# Sequence changes in a minibinder against a bacterial nucleotidyltransferase family protein

Target sequence: MLRALSAAGADFLLVGAYAMAAHGVPRATGDLDIWVRPARDNAARVLRALATFGAPLGDLTAADLATPGTVFQLGLAPRRIDILTAIDGVTFETAWRRRVRGHLDDVNVPVIGRTELLRNKRVLGRPKDLVDIGLLARRPARKKRPPRRPRSRR

Starting binder, 66 residues: MKKMKLYKFEYEAYARKLNDGEEEYVELSEEEVVGYADNAPPNAKVYVYNDNGDTYYVEIRRRKLK

Computed backbone of the complex, before any changes:
Amino acid sequence: MLRALSAAGADFLLVGAYAMAAHGVPRATGDLDIWVRPARDNAARVLRALATFGAPLGDLTAADLATPGTVFQLGLAPRRIDILTAIDGVTFETAWRRRVRGHLDDVNVPVIGRTELLRNKRVLGRPKDLVDIGLLARRPARKKRPPRRPRSRR
Amino acid sequence: MKKMKLYKFEYEAYARKLNDGEEEYVELSEEEVVGYADNAPPNAKVYVYNDNGDTYYVEIRRRKLK
């Protein structure tokens, strides 16, 4: 899935359990949670990536993937794959600007930043999220960040 | 449509099993609603494809309680 998204040029962020691991808090393997930019051009890239991966799309459309609030869940062993167009408490553009580099399955992938991960978990506030907040607070913030765009870029 | 309270949230969920061109109402357990709504925003449309070939469409509404 991650290779297919990268090859299609889709903008995405790892969130959830794999984002916890990227910030130094390992989790038992769970769902692969992928947050995609809810925009028309990106939705088309995500659909191509899903098709290349061999996912059955059913009634899923580019318009759905361009709309915040759509979730596509693919239950494959050993893990479920979730494609999300929104999470609580954070906009995609804010999280994109503060993304960090992570590694999964020998692939470099963008990951939600520590601040945005904490914000999402504080808004959810379930017992498991409160545990995660505590564990993240005991870890130093990661110092690596994506390169900032120069002012003259368009 | 089923309402349930979990932690500081109230969930409303509607699920349909989609098999071979037919739609069938499905009653979800609390565990299933939480599983489908995990990481999802308050108003979510969830398209589910299970590895056993079952397909579901789930609408979830979540609101924060006091």

The site on this nucleotidyltransferase family protein centers on a strand running from Thr70 to Gly75. Strand 4 of the binder pairs with it through backbone hydrogen bonds from Lys45, Tyr47 and Tyr49. Flanking this pairing are the target's Pro56–Leu60 loop, the acidic Asp88, and the Val123–Lys128 segment, which mixes nonpolar and basic residues.

All structures and effects on binding described here are inferred by computation, not observed in experiments. Each variant is compared with its parent, the best design up to that point.

## A40L

A40L ranks far lower than the starting design. Binder Ala40 sits in a loop, just grazing target Val71 and Asp88, and with leucine the complex cannot be modelled reliably. The loop may lack room for a larger side chain. Alanine stays.

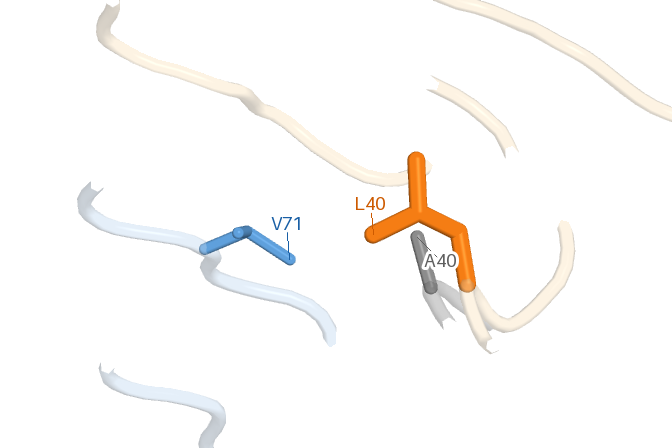
A40L beside target Val71, with the old side chain in gray, the new one in orange and the target in blue. Here and below, any dashes link polar atoms that lie close in one sampled model; the text counts only contacts that most of the models share.

## Y49A

Y49A is favored by the calculation and becomes the parent. On binder strand 4, Tyr49 rests against target Pro56 and Leu74; alanine meets Phe72 instead and keeps the backbone hydrogen bonds to Gln73 and Gly75. Elsewhere, binder Tyr47 gains contact with target Asp59, while binder Lys8 and Val48 lose contacts. A small residue may let the paired strands settle together more comfortably.

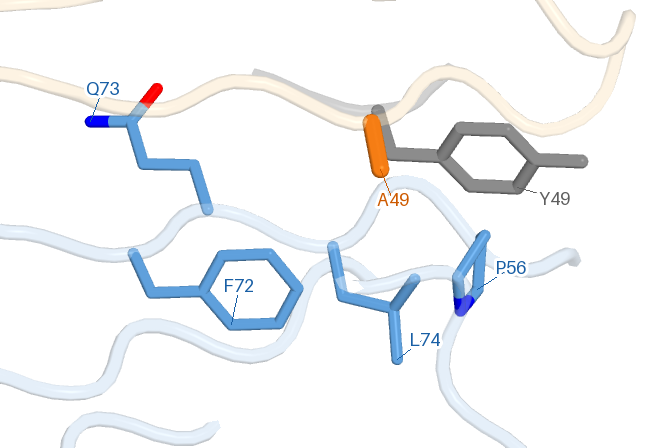
Y49A with target Pro56, Phe72, Gln73 and Leu74.

## Y47H

With Y47H, computed binding goes up. Binder Tyr47, also on strand 4, lies against target Asp59, Leu60, Asp64 and Thr70 and hydrogen-bonds to Asp64. Histidine keeps the strand pairing and the packing with Asp59 and Leu60, but hydrogen-bonds to Asp59. The shorter polar ring appears better matched to this loop aspartate. His47 is carried forward.

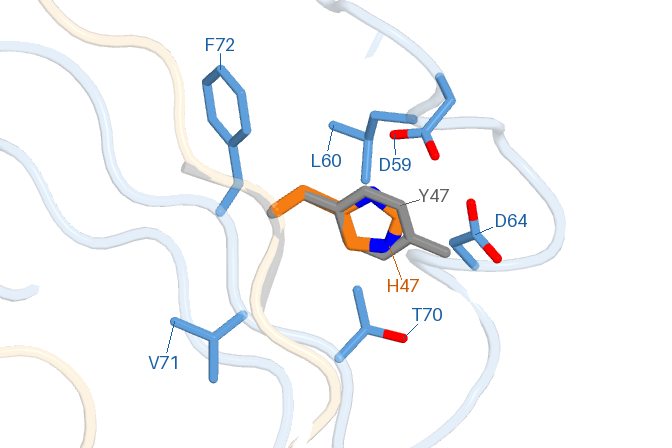
Y47H among target residues including Asp59, Leu60, Asp64 and Thr70.

## N39V, K45R, A49T and R62E

Together, N39V, K45R, A49T and R62E come out far behind in the prediction and are dropped. In the parent, binder Asn39 hydrogen-bonds to target Asp33, binder Lys45 and Ala49 pair with the target strand, and binder Arg62 forms a salt bridge with target Asp88. The variant has no dependable bound structure. Valine lacks asparagine's polar group, and glutamate would put a negative charge near Asp88, but the loss cannot be assigned to any one change.

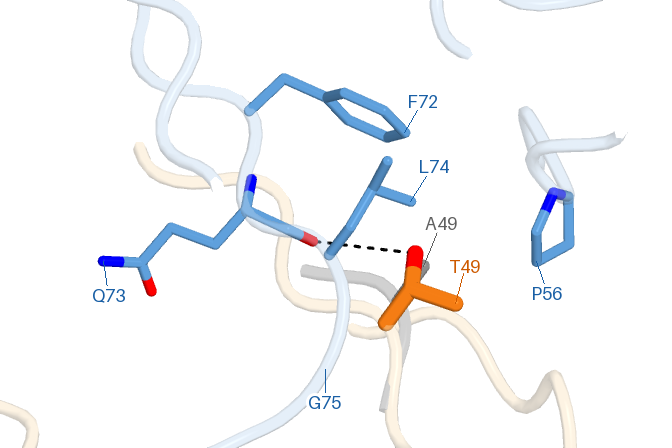
A49T with target Pro56 and Phe72 through Gly75.

## A49W

A49W is expected to hurt considerably, so Ala49 stays. Tryptophan preserves the backbone bonds and touches target Pro56, as alanine does in the current parent, but trades Phe72 for Leu74. This is the pattern that tyrosine gives, suggesting that bulky aromatic residues fit poorly here.

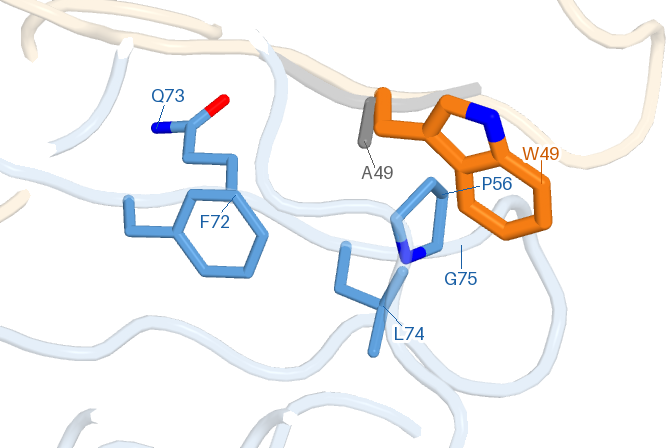
A49W with target Pro56 and Phe72 through Gly75.

## F9M, L18I, P41M and K45F

The calculation strongly disfavors the combination of F9M, L18I, P41M and K45F. In the parent, binder Phe9 leans on target Leu124, binder Leu18 skims target Asp59, and binder Pro41 sits against target Gly69 and Ala86. Binder Lys45 takes part in the strand pairing. The variant cannot be placed on the target with confidence. Losing proline's rigidity or the Phe9 ring could matter, but neither is isolated. None of the changes is kept.

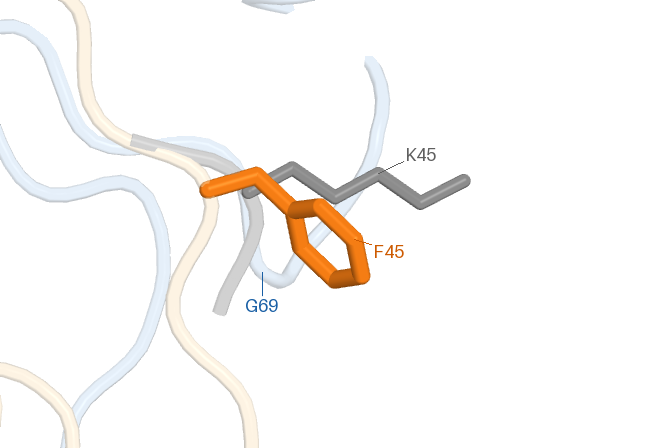
K45F near target Gly69, with the variant superimposed on the parent's pose.

## Y36R

Y36R ranks lower and is not retained. Binder Tyr36, in helix 1, has a backbone hydrogen bond to target Gln73. Arginine keeps it and adds another bond to Gln73, but brings positive charge close to target Arg80, which may offset the gain. Binder Asp51 also loses contact with target Gly75, while binder Thr55 reaches target Gly58.

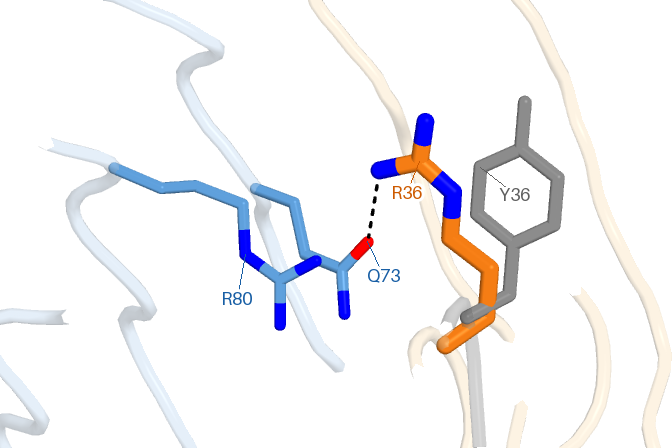
Y36R with target Gln73 and Arg80.

## R62Q

Computed binding goes down sharply with R62Q. Arg62, on binder strand 5, forms the salt bridge with target Asp88, whereas neutral glutamine finds no lasting partner. Binder Phe9 also loses target Leu124, although binder Thr55 gains target Gly58. This single change points to the charge pair as an anchor, and Arg62 stays.

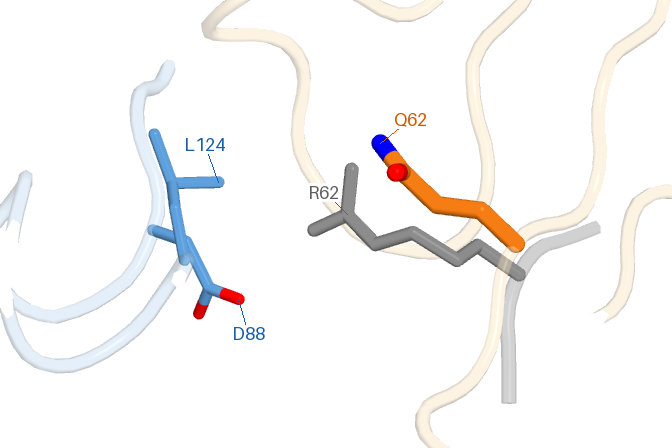
R62Q with target Asp88 and Leu124.

## Y36Q

Y36Q falls far behind the parent in the prediction. Glutamine keeps the backbone bond to target Gln73 and packs against that residue, while binder Pro41 loses contact with target Gly69. Because a neutral replacement also fares badly, charge repulsion cannot be the whole explanation at position 36. The tyrosine ring may support the binder's own structure, though the contacts do not establish this. Tyr36 is retained.

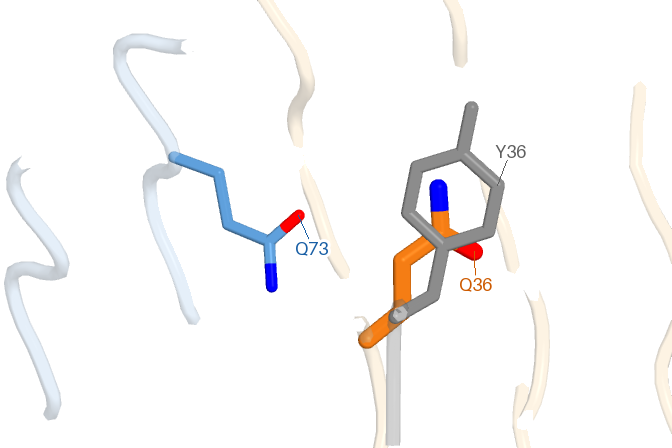
Y36Q beside target Gln73.

## T55F

T55F is expected to help and enters the parent. Thr55, on binder strand 5, only brushes target Gly58; phenylalanine spreads across Pro56, Leu57 and Gly58. Binder Leu18 also settles against target Asp59. The ring probably covers a nonpolar stretch of loop that threonine is too short to reach.

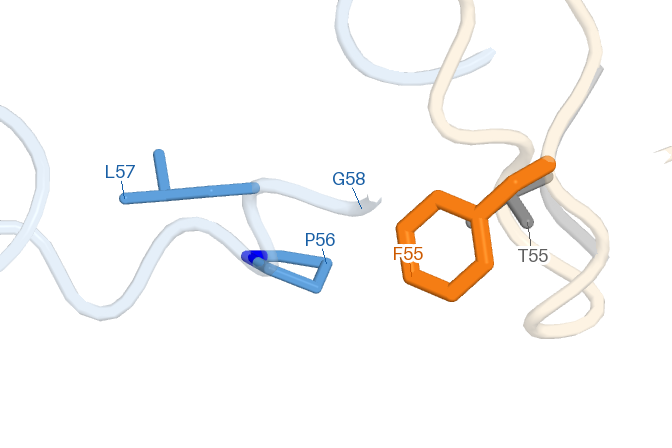
T55F with target Pro56, Leu57 and Gly58.

## K8I

K8I is disfavored by the calculation. In the current parent, the binder's loop residue Lys8 rests on target Gly125. Isoleucine makes only glancing contact with Leu124 and Gly125, although binder Phe9 gains target Arg126. A branched nonpolar side chain may suit this loop less than flexible lysine, which is kept.

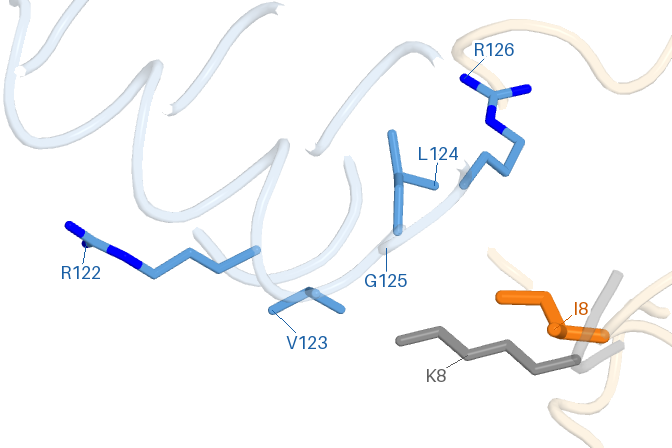
K8I alongside target Arg122 through Arg126.

## Y7D, F9Y, D38E and V46I

The variant carrying Y7D, F9Y, D38E and V46I ranks higher and becomes the parent. Binder Asp7 touches target Pro127, as tyrosine does, and binder Ile46 retains valine's packing against target Val71 and Gln73. On binder strand 2, Tyr9 keeps the contact with target Leu124, adds a hydrogen bond to its backbone and lies against Arg126.

In helix 1, binder Asp38 forms salt bridges with target Arg126 and Lys128 but sits near the like charge of Asp31. Glutamate keeps the Lys128 bridge, engages Arg126 through a backbone hydrogen bond and no longer crowds Asp31. Binder Lys64 also gains a hydrogen bond to the backbone of target Val123. New hydrogen bonds and reduced repulsion are plausible reasons, but the individual contributions are unresolved.

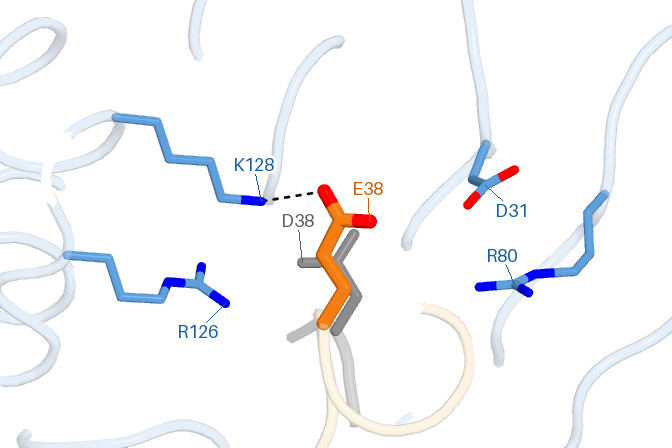
D38E with target Asp31, Arg80, Arg126 and Lys128.

## V34A

V34A leaves computed binding essentially unchanged and is not adopted. Neither residue at this helix 1 position makes sustained contact with the target. Binder Asn39 gains contact with target Leu84, without evident benefit.

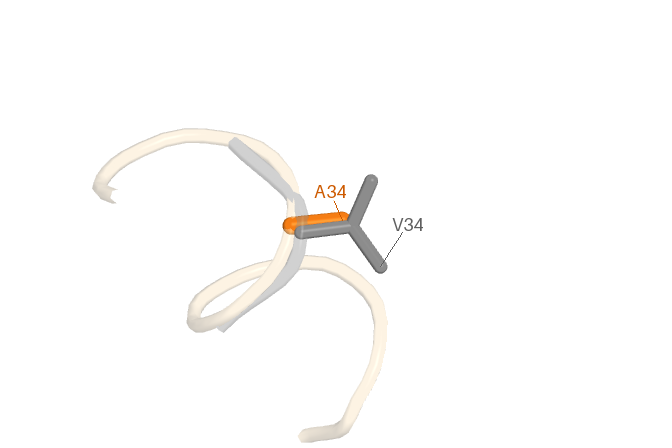
V34A, with no target residue near enough to draw.

## E32T

E32T ranks far lower, so Glu32 stays. Neither glutamate nor threonine engages the target steadily, so the contacts do not explain the result. One possibility is that threonine, a β-branched residue less suited to helices, disturbs binder helix 1.

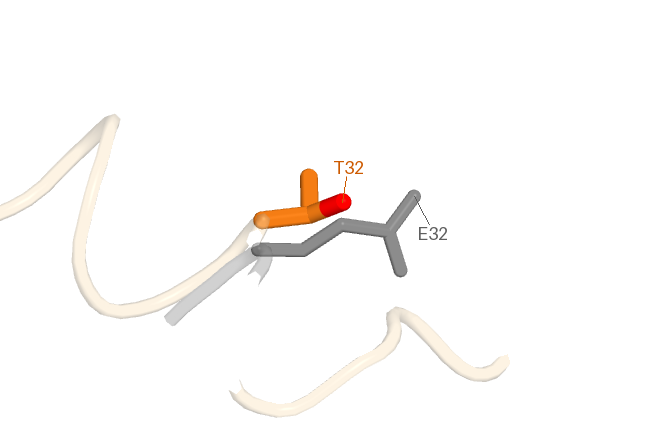
E32T, with no target residue within drawing distance.

## K64R

K64R comes out about level with the parent in the prediction. From binder strand 5, both lysine and arginine hydrogen-bond to the backbone of target Val123, suggesting that either donor serves. Lys64 remains.

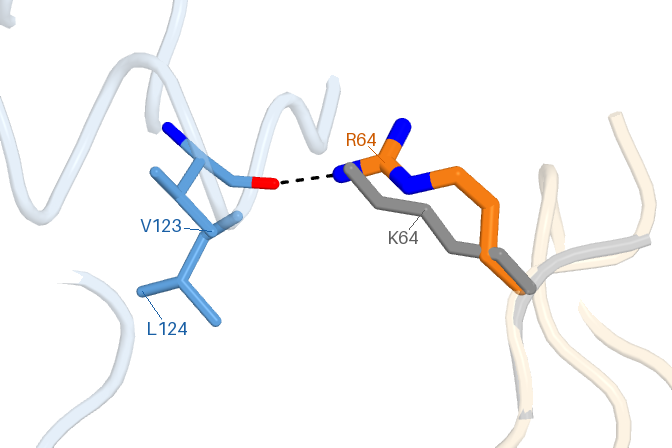
K64R with target Val123 and Leu124.

## G35Q

The calculation is roughly indifferent to G35Q. Binder Gly35, in helix 1, now has only marginal contact with target Arg80. The glutamine variant makes a backbone hydrogen bond to that residue, but with no apparent net gain, and Gly35 stays.

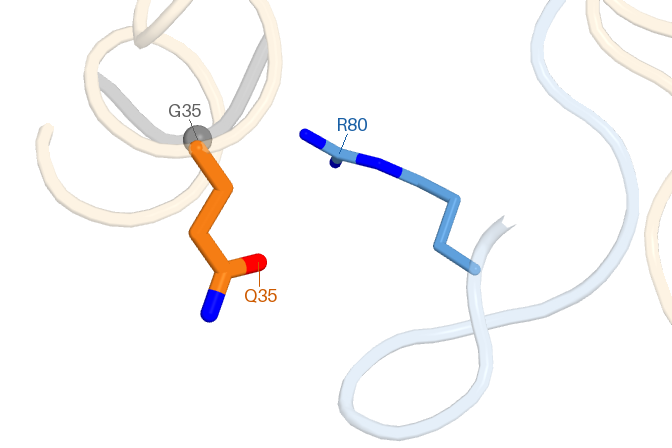
G35Q beside target Arg80.

## The resulting design

The best design overall is: MKKMKLDKYEYEAYARKLNDGEEEYVELSEEEVVGYAENAPPNAKIHVANDNGDFYYVEIRRRKLK

It carries Y7D, F9Y, D38E, V46I, Y47H, Y49A and T55F. It ranks far higher than the starting binder, and its interface is predicted with confidence.

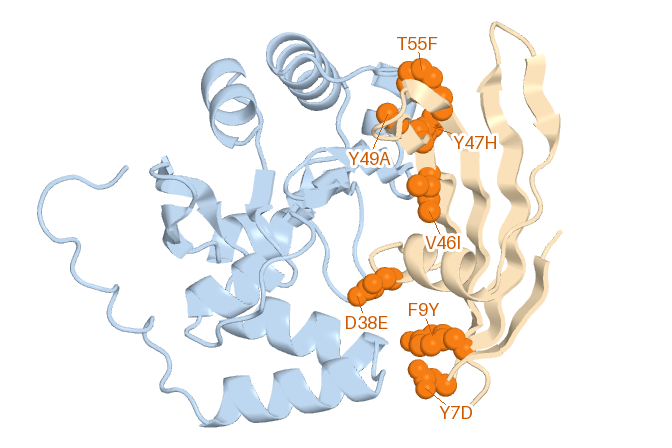
The whole final complex, with the target in pale blue, the binder in pale orange and side chains that differ from the start as orange spheres.

## What the predictions favor against this target

The predictions favor a binder strand paired with target Gly69–Gly75, carrying a small residue at position 49 and a histidine at 47 that can hydrogen-bond to target Asp59. An aromatic ring at binder position 55 covers target Pro56–Gly58, and arginine at 62 answers the charge of target Asp88. Binder Tyr9 and Glu38 engage target Leu124–Lys128, although they are supported only as a group with Asp7 and Ile46. Binder position 64 accepts lysine or arginine.

On the binder, the calculation disfavors large aromatics at 49, leucine at 40, isoleucine at 8 and loss of the positive charge at 62. It also favors keeping Tyr36 and Glu32, whose replacement costs more than their modelled contacts would suggest.